Side-chain replacements in an antibody designed against a glutaredoxin family protein

A tryptophan, lodged between two cysteines in the sequence, was the most distinctive residue of this site on a glutaredoxin family protein. From it ran a helix rich in charged side chains, facing the binder, an antibody Fv. All structures and binding effects described here were computed, not measured.

Target sequence: MEKKHVDGEDRGDILIYALSTCGWCRKTKNHLKELGIAFDYIDVDLLQGEESEEVMRTVRRFNEKGSFPTIVINGKHCVVGYDIDKVREILENEPK

Starting design: VH: QITLKESGPTLVKPTQTLTLTCTVSGFSLTDYSVHWIRQPPGKALEWLGVIYVSGNTHYNAAFMSRLTITKDNSKNQVVLTMNNMDPVDTATYYCARYNPFRGVFDYWGQGTLVTVSS VL: DIQMTQSPSSLSASVGDRVTITCKASQDISFLLAWYQQKPGKAPKLLIYDASNRATGVPDRFSGSGYGTDFTFTISSLQPEDIATYFCQQNLELPRTFGQGTKLEIK

Numbering runs sequentially along each chain, not by an antibody scheme. Binder residues are labelled heavy or light, and the others belong to the target.

At the start, the light chain covered the beginning of the helix. Light Phe31 lay against Gly23, Trp24 and Lys27, while light Asp50 and light Glu93 formed salt bridges with Lys27 and Arg26, respectively. The heavy chain mainly covered the later turns, around His31, Lys33 and Glu34. Each mutant was built on the current lead and compared with it.

The first mutant, heavy H58D, replaced a CDR-H2 histidine that had no steady contact with the target. The complex was predicted to be tighter than with the starting design. The aspartate formed a salt bridge with Lys33, so the gain probably came from giving that positive charge a partner. This mutant became the current lead.

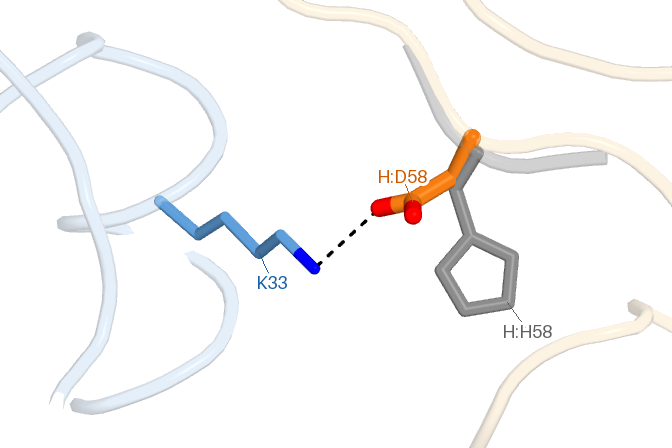
Heavy H58D beside target Lys33, with the old side chain in gray, the new one in orange and the target residue in blue. Throughout, dashed lines are the polar contacts of just the one model drawn; the text goes by what most predictions agree on, which may be fewer bonds.

Light D50W replaced the CDR-L2 aspartate that paired with Lys27. Its predicted effect was to reduce binding greatly, and the lead stood. No reliable bound arrangement emerged, so there were no new contacts to inspect. Tryptophan removed the charge and added a large ring, and either could have been responsible.

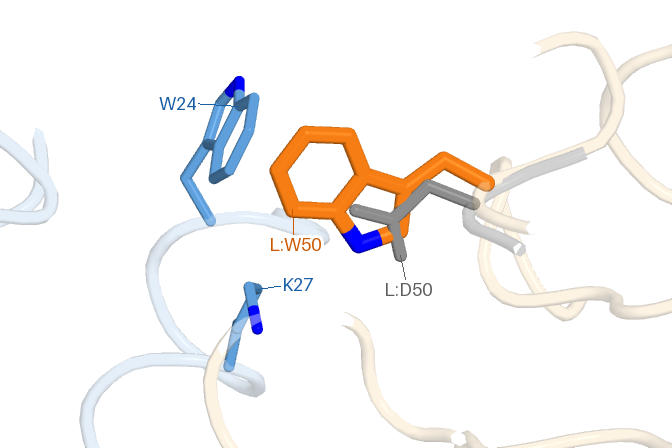
Light D50W with target Trp24 and Lys27.

Heavy Y98K replaced a CDR-H3 tyrosine that rested against Glu34. The computed strength of binding stayed about the same, and the tyrosine was retained. Lysine also lay against Glu34, without forming a salt bridge, and light Phe31 gained packing against Lys27. The lysine's hydrocarbon stem may simply have stood in for the ring.

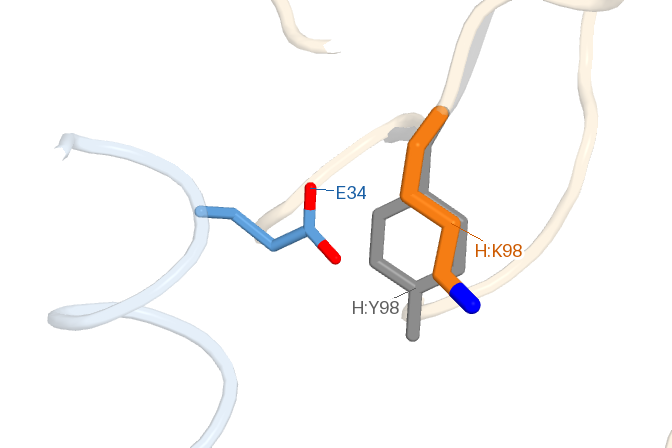
Heavy Y98K next to target Glu34.

Light R96E reversed the charge of a CDR-L3 arginine that only grazed Asn30. It was modelled as an affinity-reducing change and was dropped. The glutamate had no steady target contact. Losing so faint a touch did not readily explain the result.

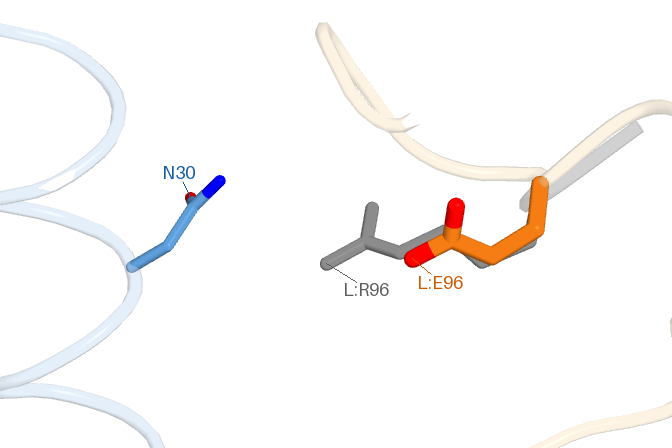
Light R96E near target Asn30.

Heavy Y98W/light E93S replaced the tyrosine against Glu34 together with a CDR-L3 glutamate that, in the model of this lead, only brushed Arg26. The complex was predicted to be much looser, and neither replacement was kept. The binder could not be placed with confidence. Crowding by the tryptophan and loss of charge near Arg26 were both plausible causes, but this pair could not separate them.

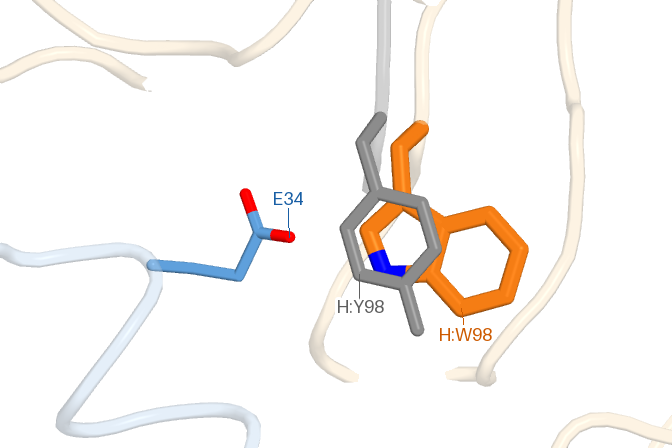
Heavy Y98W with target Glu34.

Heavy Y98L/R102L put leucines at two CDR-H3 positions, where the tyrosine met Glu34 and the arginine lightly touched Lys27. The predicted effect was to improve binding, and both replacements entered the current lead. Heavy Leu98 still lay against Glu34, and heavy Leu102 made a backbone hydrogen bond to Lys27. Further backbone hydrogen bonds appeared from heavy Pro100 to His31 and from heavy Phe101 to Tyr82. The loop may have settled more comfortably on the target, though neither leucine could be credited alone.

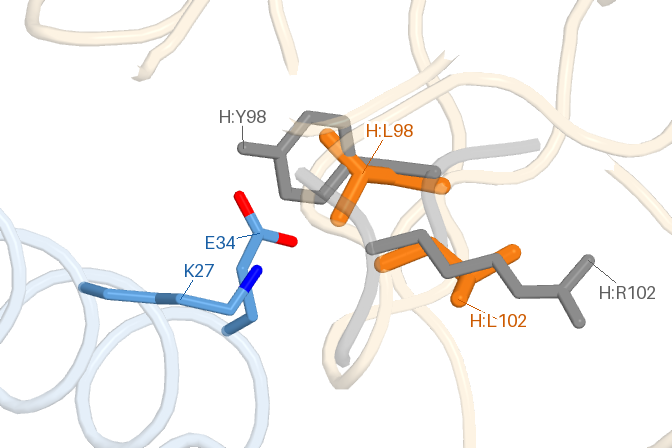
Heavy Y98L/R102L with target Lys27 and Glu34.

Heavy L102M replaced the new leucine whose backbone bonded to Lys27. The predicted strength of binding grew, and methionine was carried forward in the current lead. It only skimmed Lys27, and heavy Phe101 lost its backbone bond to Tyr82. However, heavy Pro100 gained packing against Leu35, as did light Phe31 against Lys27. The benefit therefore seemed indirect, perhaps because a flexible, unbranched side chain let nearby residues fit more closely.

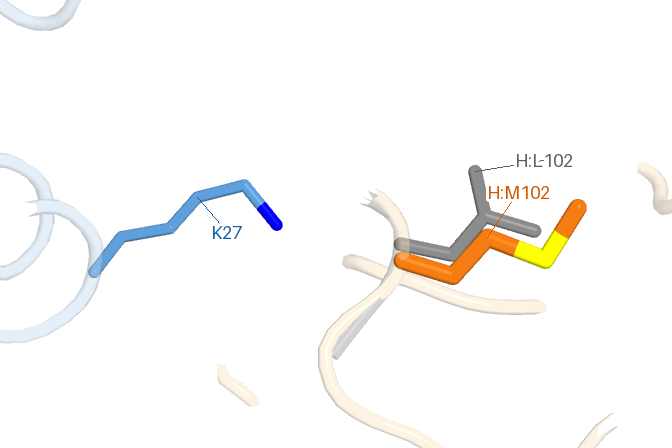
Heavy L102M beside target Lys27.

Heavy P100L/light L32S replaced the CDR-H3 proline seated against His31, Glu34 and Leu35, along with a CDR-L1 leucine in faint contact with Gly23, Arg26 and Lys27. The pair was computed to reduce affinity sharply and was set aside. Heavy Leu100 kept His31 and Glu34 but lost Leu35, and light Ser32 merely grazed Gly23. Light Asn91 and light Leu92 also lost the backbone hydrogen bonds they had made to Asn30 in the lead, suggesting a disturbance that spread beyond the two replaced residues.

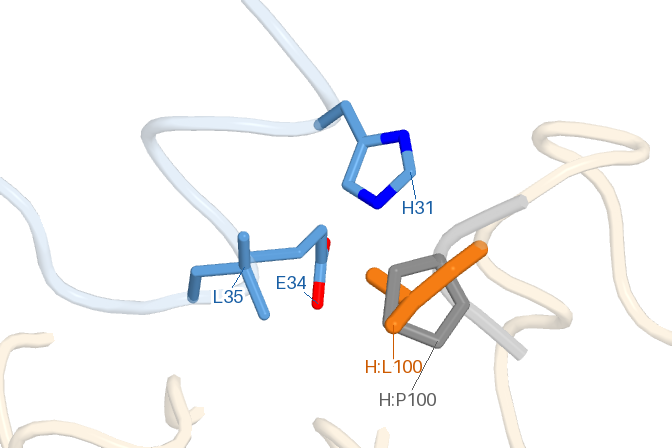
Heavy P100L with target His31, Glu34 and Leu35.

Heavy Y52E replaced a CDR-H2 tyrosine that lay across Lys33 and Glu34. The complex was predicted to be looser, so the tyrosine stayed. Glutamate made a salt bridge with Lys33 but gave up the ring's packing. Since Lys33 already had a partner in heavy Asp58, a second acid probably added little, and it may have been repelled by Glu34.

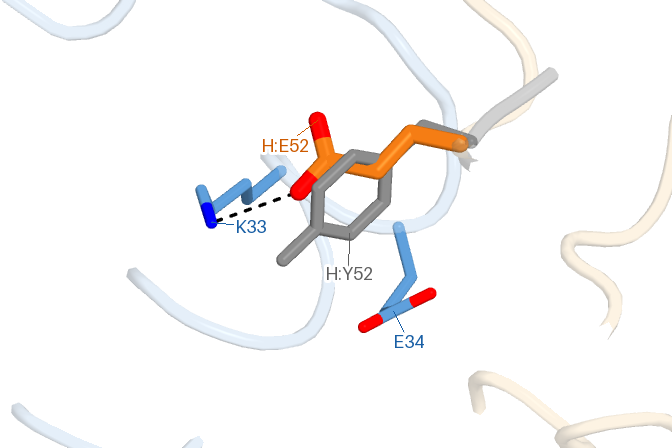
Heavy Y52E beside target Lys33 and Glu34.

Heavy G103A/light L32Y enlarged a CDR-H3 glycine that brushed Lys27 and the leucine that brushed Gly23, Arg26 and Lys27. The modelled effect was a large reduction in binding, and the lead was unchanged. No dependable structure of the complex emerged. Space around Lys27 may have been limited, or the loop may have needed glycine's backbone freedom, but the cause remained unresolved.

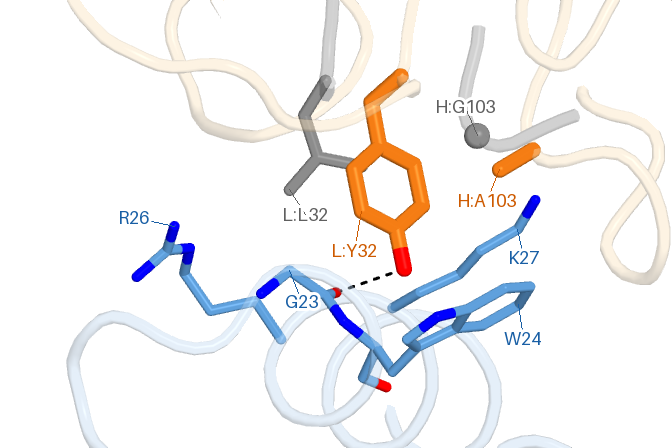
Heavy G103A/light L32Y with target Gly23, Trp24, Arg26 and Lys27.

Heavy D58R replaced the aspartate that paired with Lys33. The predicted strength of binding fell steeply, and the aspartate stayed. The mutant had no trustworthy placement on the target. Still, the series at this position fitted a simple electrostatic reading: an acid attracted Lys33, histidine offered it little, and arginine likely repelled it.

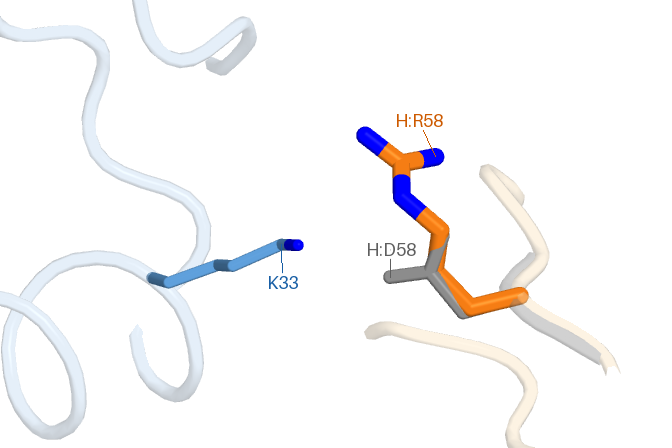
Heavy D58R near target Lys33, with the mutant laid onto the earlier design's pose.

Heavy L98S replaced the leucine resting against Glu34. This was predicted to be an affinity-reducing change and was not kept. Serine formed a hydrogen bond to Glu34 in place of the packing that tyrosine, lysine and leucine had all supplied. Polar groups must shed water to bond with each other, so the new bond may not have repaid the lost nonpolar contact.

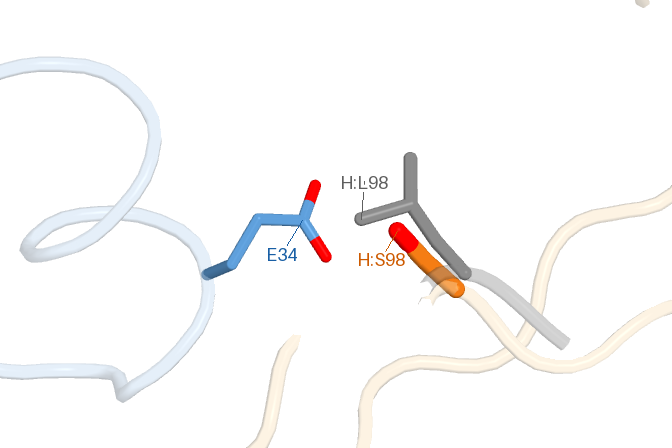
Heavy L98S next to target Glu34.

Light F31S replaced the CDR-L1 phenylalanine that covered Gly23, Trp24 and Lys27. The complex was predicted to be far looser, and the lead stood. Serine scarcely reached Trp24, although light Leu32 gained packing against Gly23. Because glycine has no side chain, it leaves room for a ring to lie close to a helix, and serine was probably too small to fill that space.

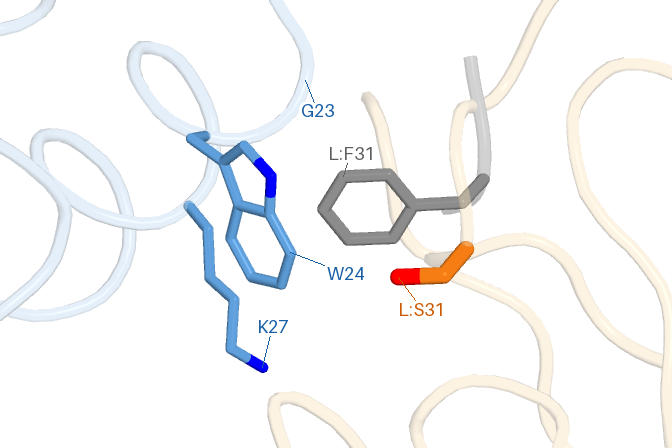
Light F31S with target Gly23, Trp24 and Lys27.

Heavy D31S/D58E replaced two aspartates, one in CDR-H1 with no steady target contact and the other paired with Lys33. The pair did essentially nothing to predicted binding and was not adopted. Heavy Ser31 also lacked a steady contact, while heavy Glu58 preserved the salt bridge. Charge appeared to matter more than side-chain length opposite Lys33.

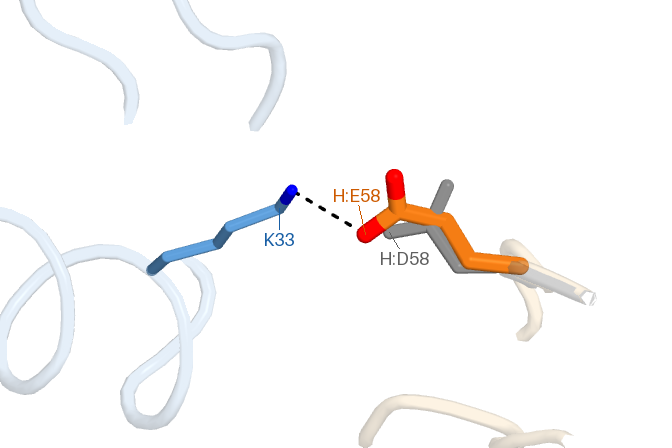
Heavy D58E beside target Lys33.

Heavy F101Y added a hydroxyl to the CDR-H3 phenylalanine whose ring met Tyr82 and whose backbone bonded to Lys27. The computed strength of binding held roughly steady, and phenylalanine was retained. Tyrosine kept the backbone bond, now lay against His31 and Asp85, and hydrogen-bonded to Asp85. Meanwhile heavy Pro100 lost its packing against Leu35, so gains and losses may have cancelled.

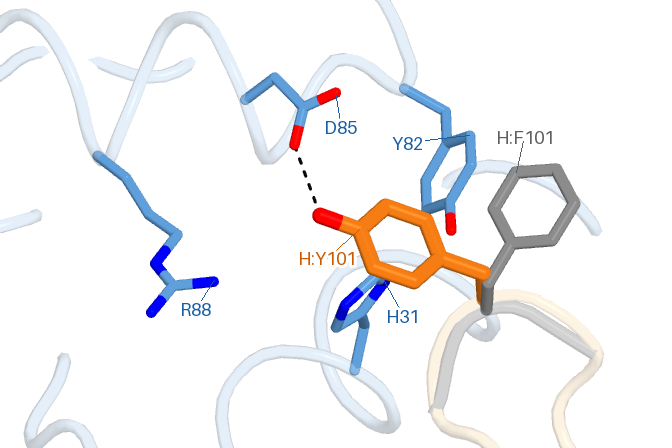
Heavy F101Y with target His31, Tyr82, Asp85 and Arg88.

Heavy P100T replaced the proline against His31, Glu34 and Leu35, this time on its own. It was modelled as lowering affinity and was dropped. Threonine touched the same residues, and light Ser30 even gained a hydrogen bond to the backbone of Gly23, so the contacts did not explain the loss. Proline restricts the backbone and may have helped hold the loop in its binding shape.

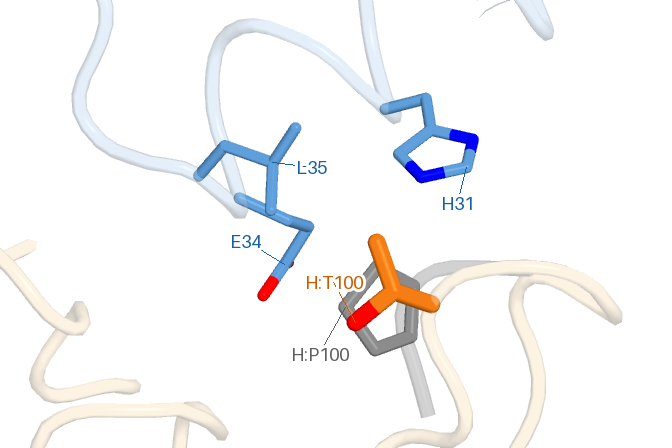
Heavy P100T with target His31, Glu34 and Leu35.

Heavy Y52N/P100A replaced both the tyrosine across Lys33 and Glu34 and the proline against His31, Glu34 and Leu35. The complex was predicted to be much looser, and the lead stayed as it was. No bound arrangement could be assigned with confidence. Less packing around Glu34 was a reasonable guess, but each replacement's share was unknown.

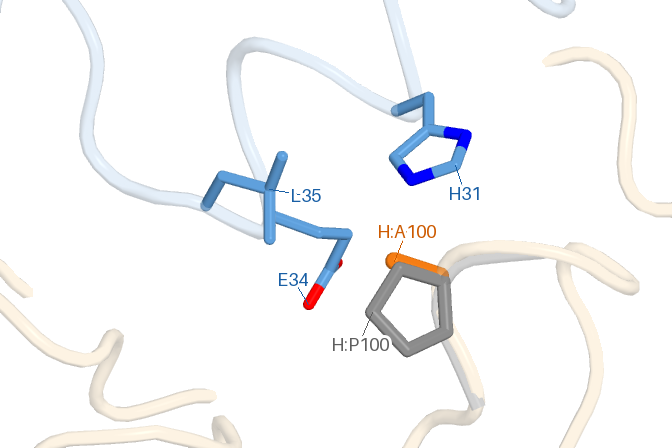
Heavy P100A near target His31, Glu34 and Leu35, with the mutant laid onto the earlier design's pose.

The best design of the series was the lead established by heavy L102M. It differed from the start by heavy H58D/Y98L/R102M, its predicted binding was far better, and its interface was modelled with confidence.

Final design: VH: QITLKESGPTLVKPTQTLTLTCTVSGFSLTDYSVHWIRQPPGKALEWLGVIYVSGNTDYNAAFMSRLTITKDNSKNQVVLTMNNMDPVDTATYYCARLNPFMGVFDYWGQGTLVTVSS VL: DIQMTQSPSSLSASVGDRVTITCKASQDISFLLAWYQQKPGKAPKLLIYDASNRATGVPDRFSGSGYGTDFTFTISSLQPEDIATYFCQQNLELPRTFGQGTKLEIK

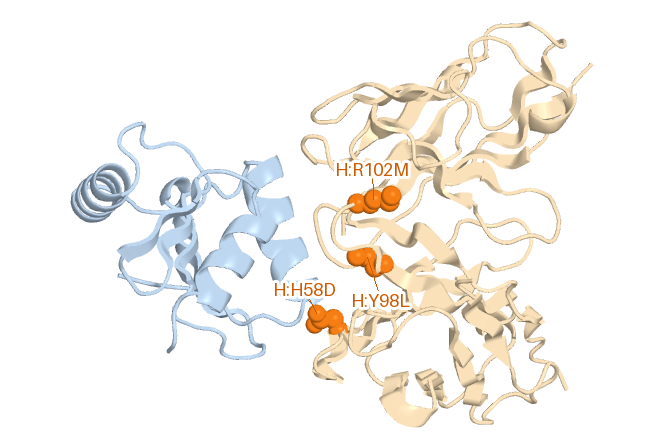
The whole final complex, with the target in pale blue, the binder in pale orange and the side chains that differ from the start as orange spheres.

The predictions favored a binder that met the helix's positive charges with acids: aspartate or glutamate at heavy position 58 for Lys33, and light Asp50 for Lys27. Light Glu93 paired with Arg26, though it was never tested alone. They also favored aromatic rings at light 31, beside Gly23 and Trp24, and at heavy 52, across Lys33 and Glu34. In heavy CDR-H3, the preferred combination was leucine at 98, proline at 100, phenylalanine or tyrosine at 101 and methionine at 102. Hydrogen bonds from heavy Ser33 to Glu34, and from the light CDR-L3 backbone to Arg26 and Asn30, accompanied this packing.

The predictions argued against a positive charge at heavy 58, an acid in place of light Arg96, tryptophan at light 50, and enlarging light 32 and heavy 103 together. They also disfavored trading a well-packed side chain for a polar contact, as at heavy 52 and 98. A new salt bridge improved predicted binding where it came from a position that had no packing against the target to lose.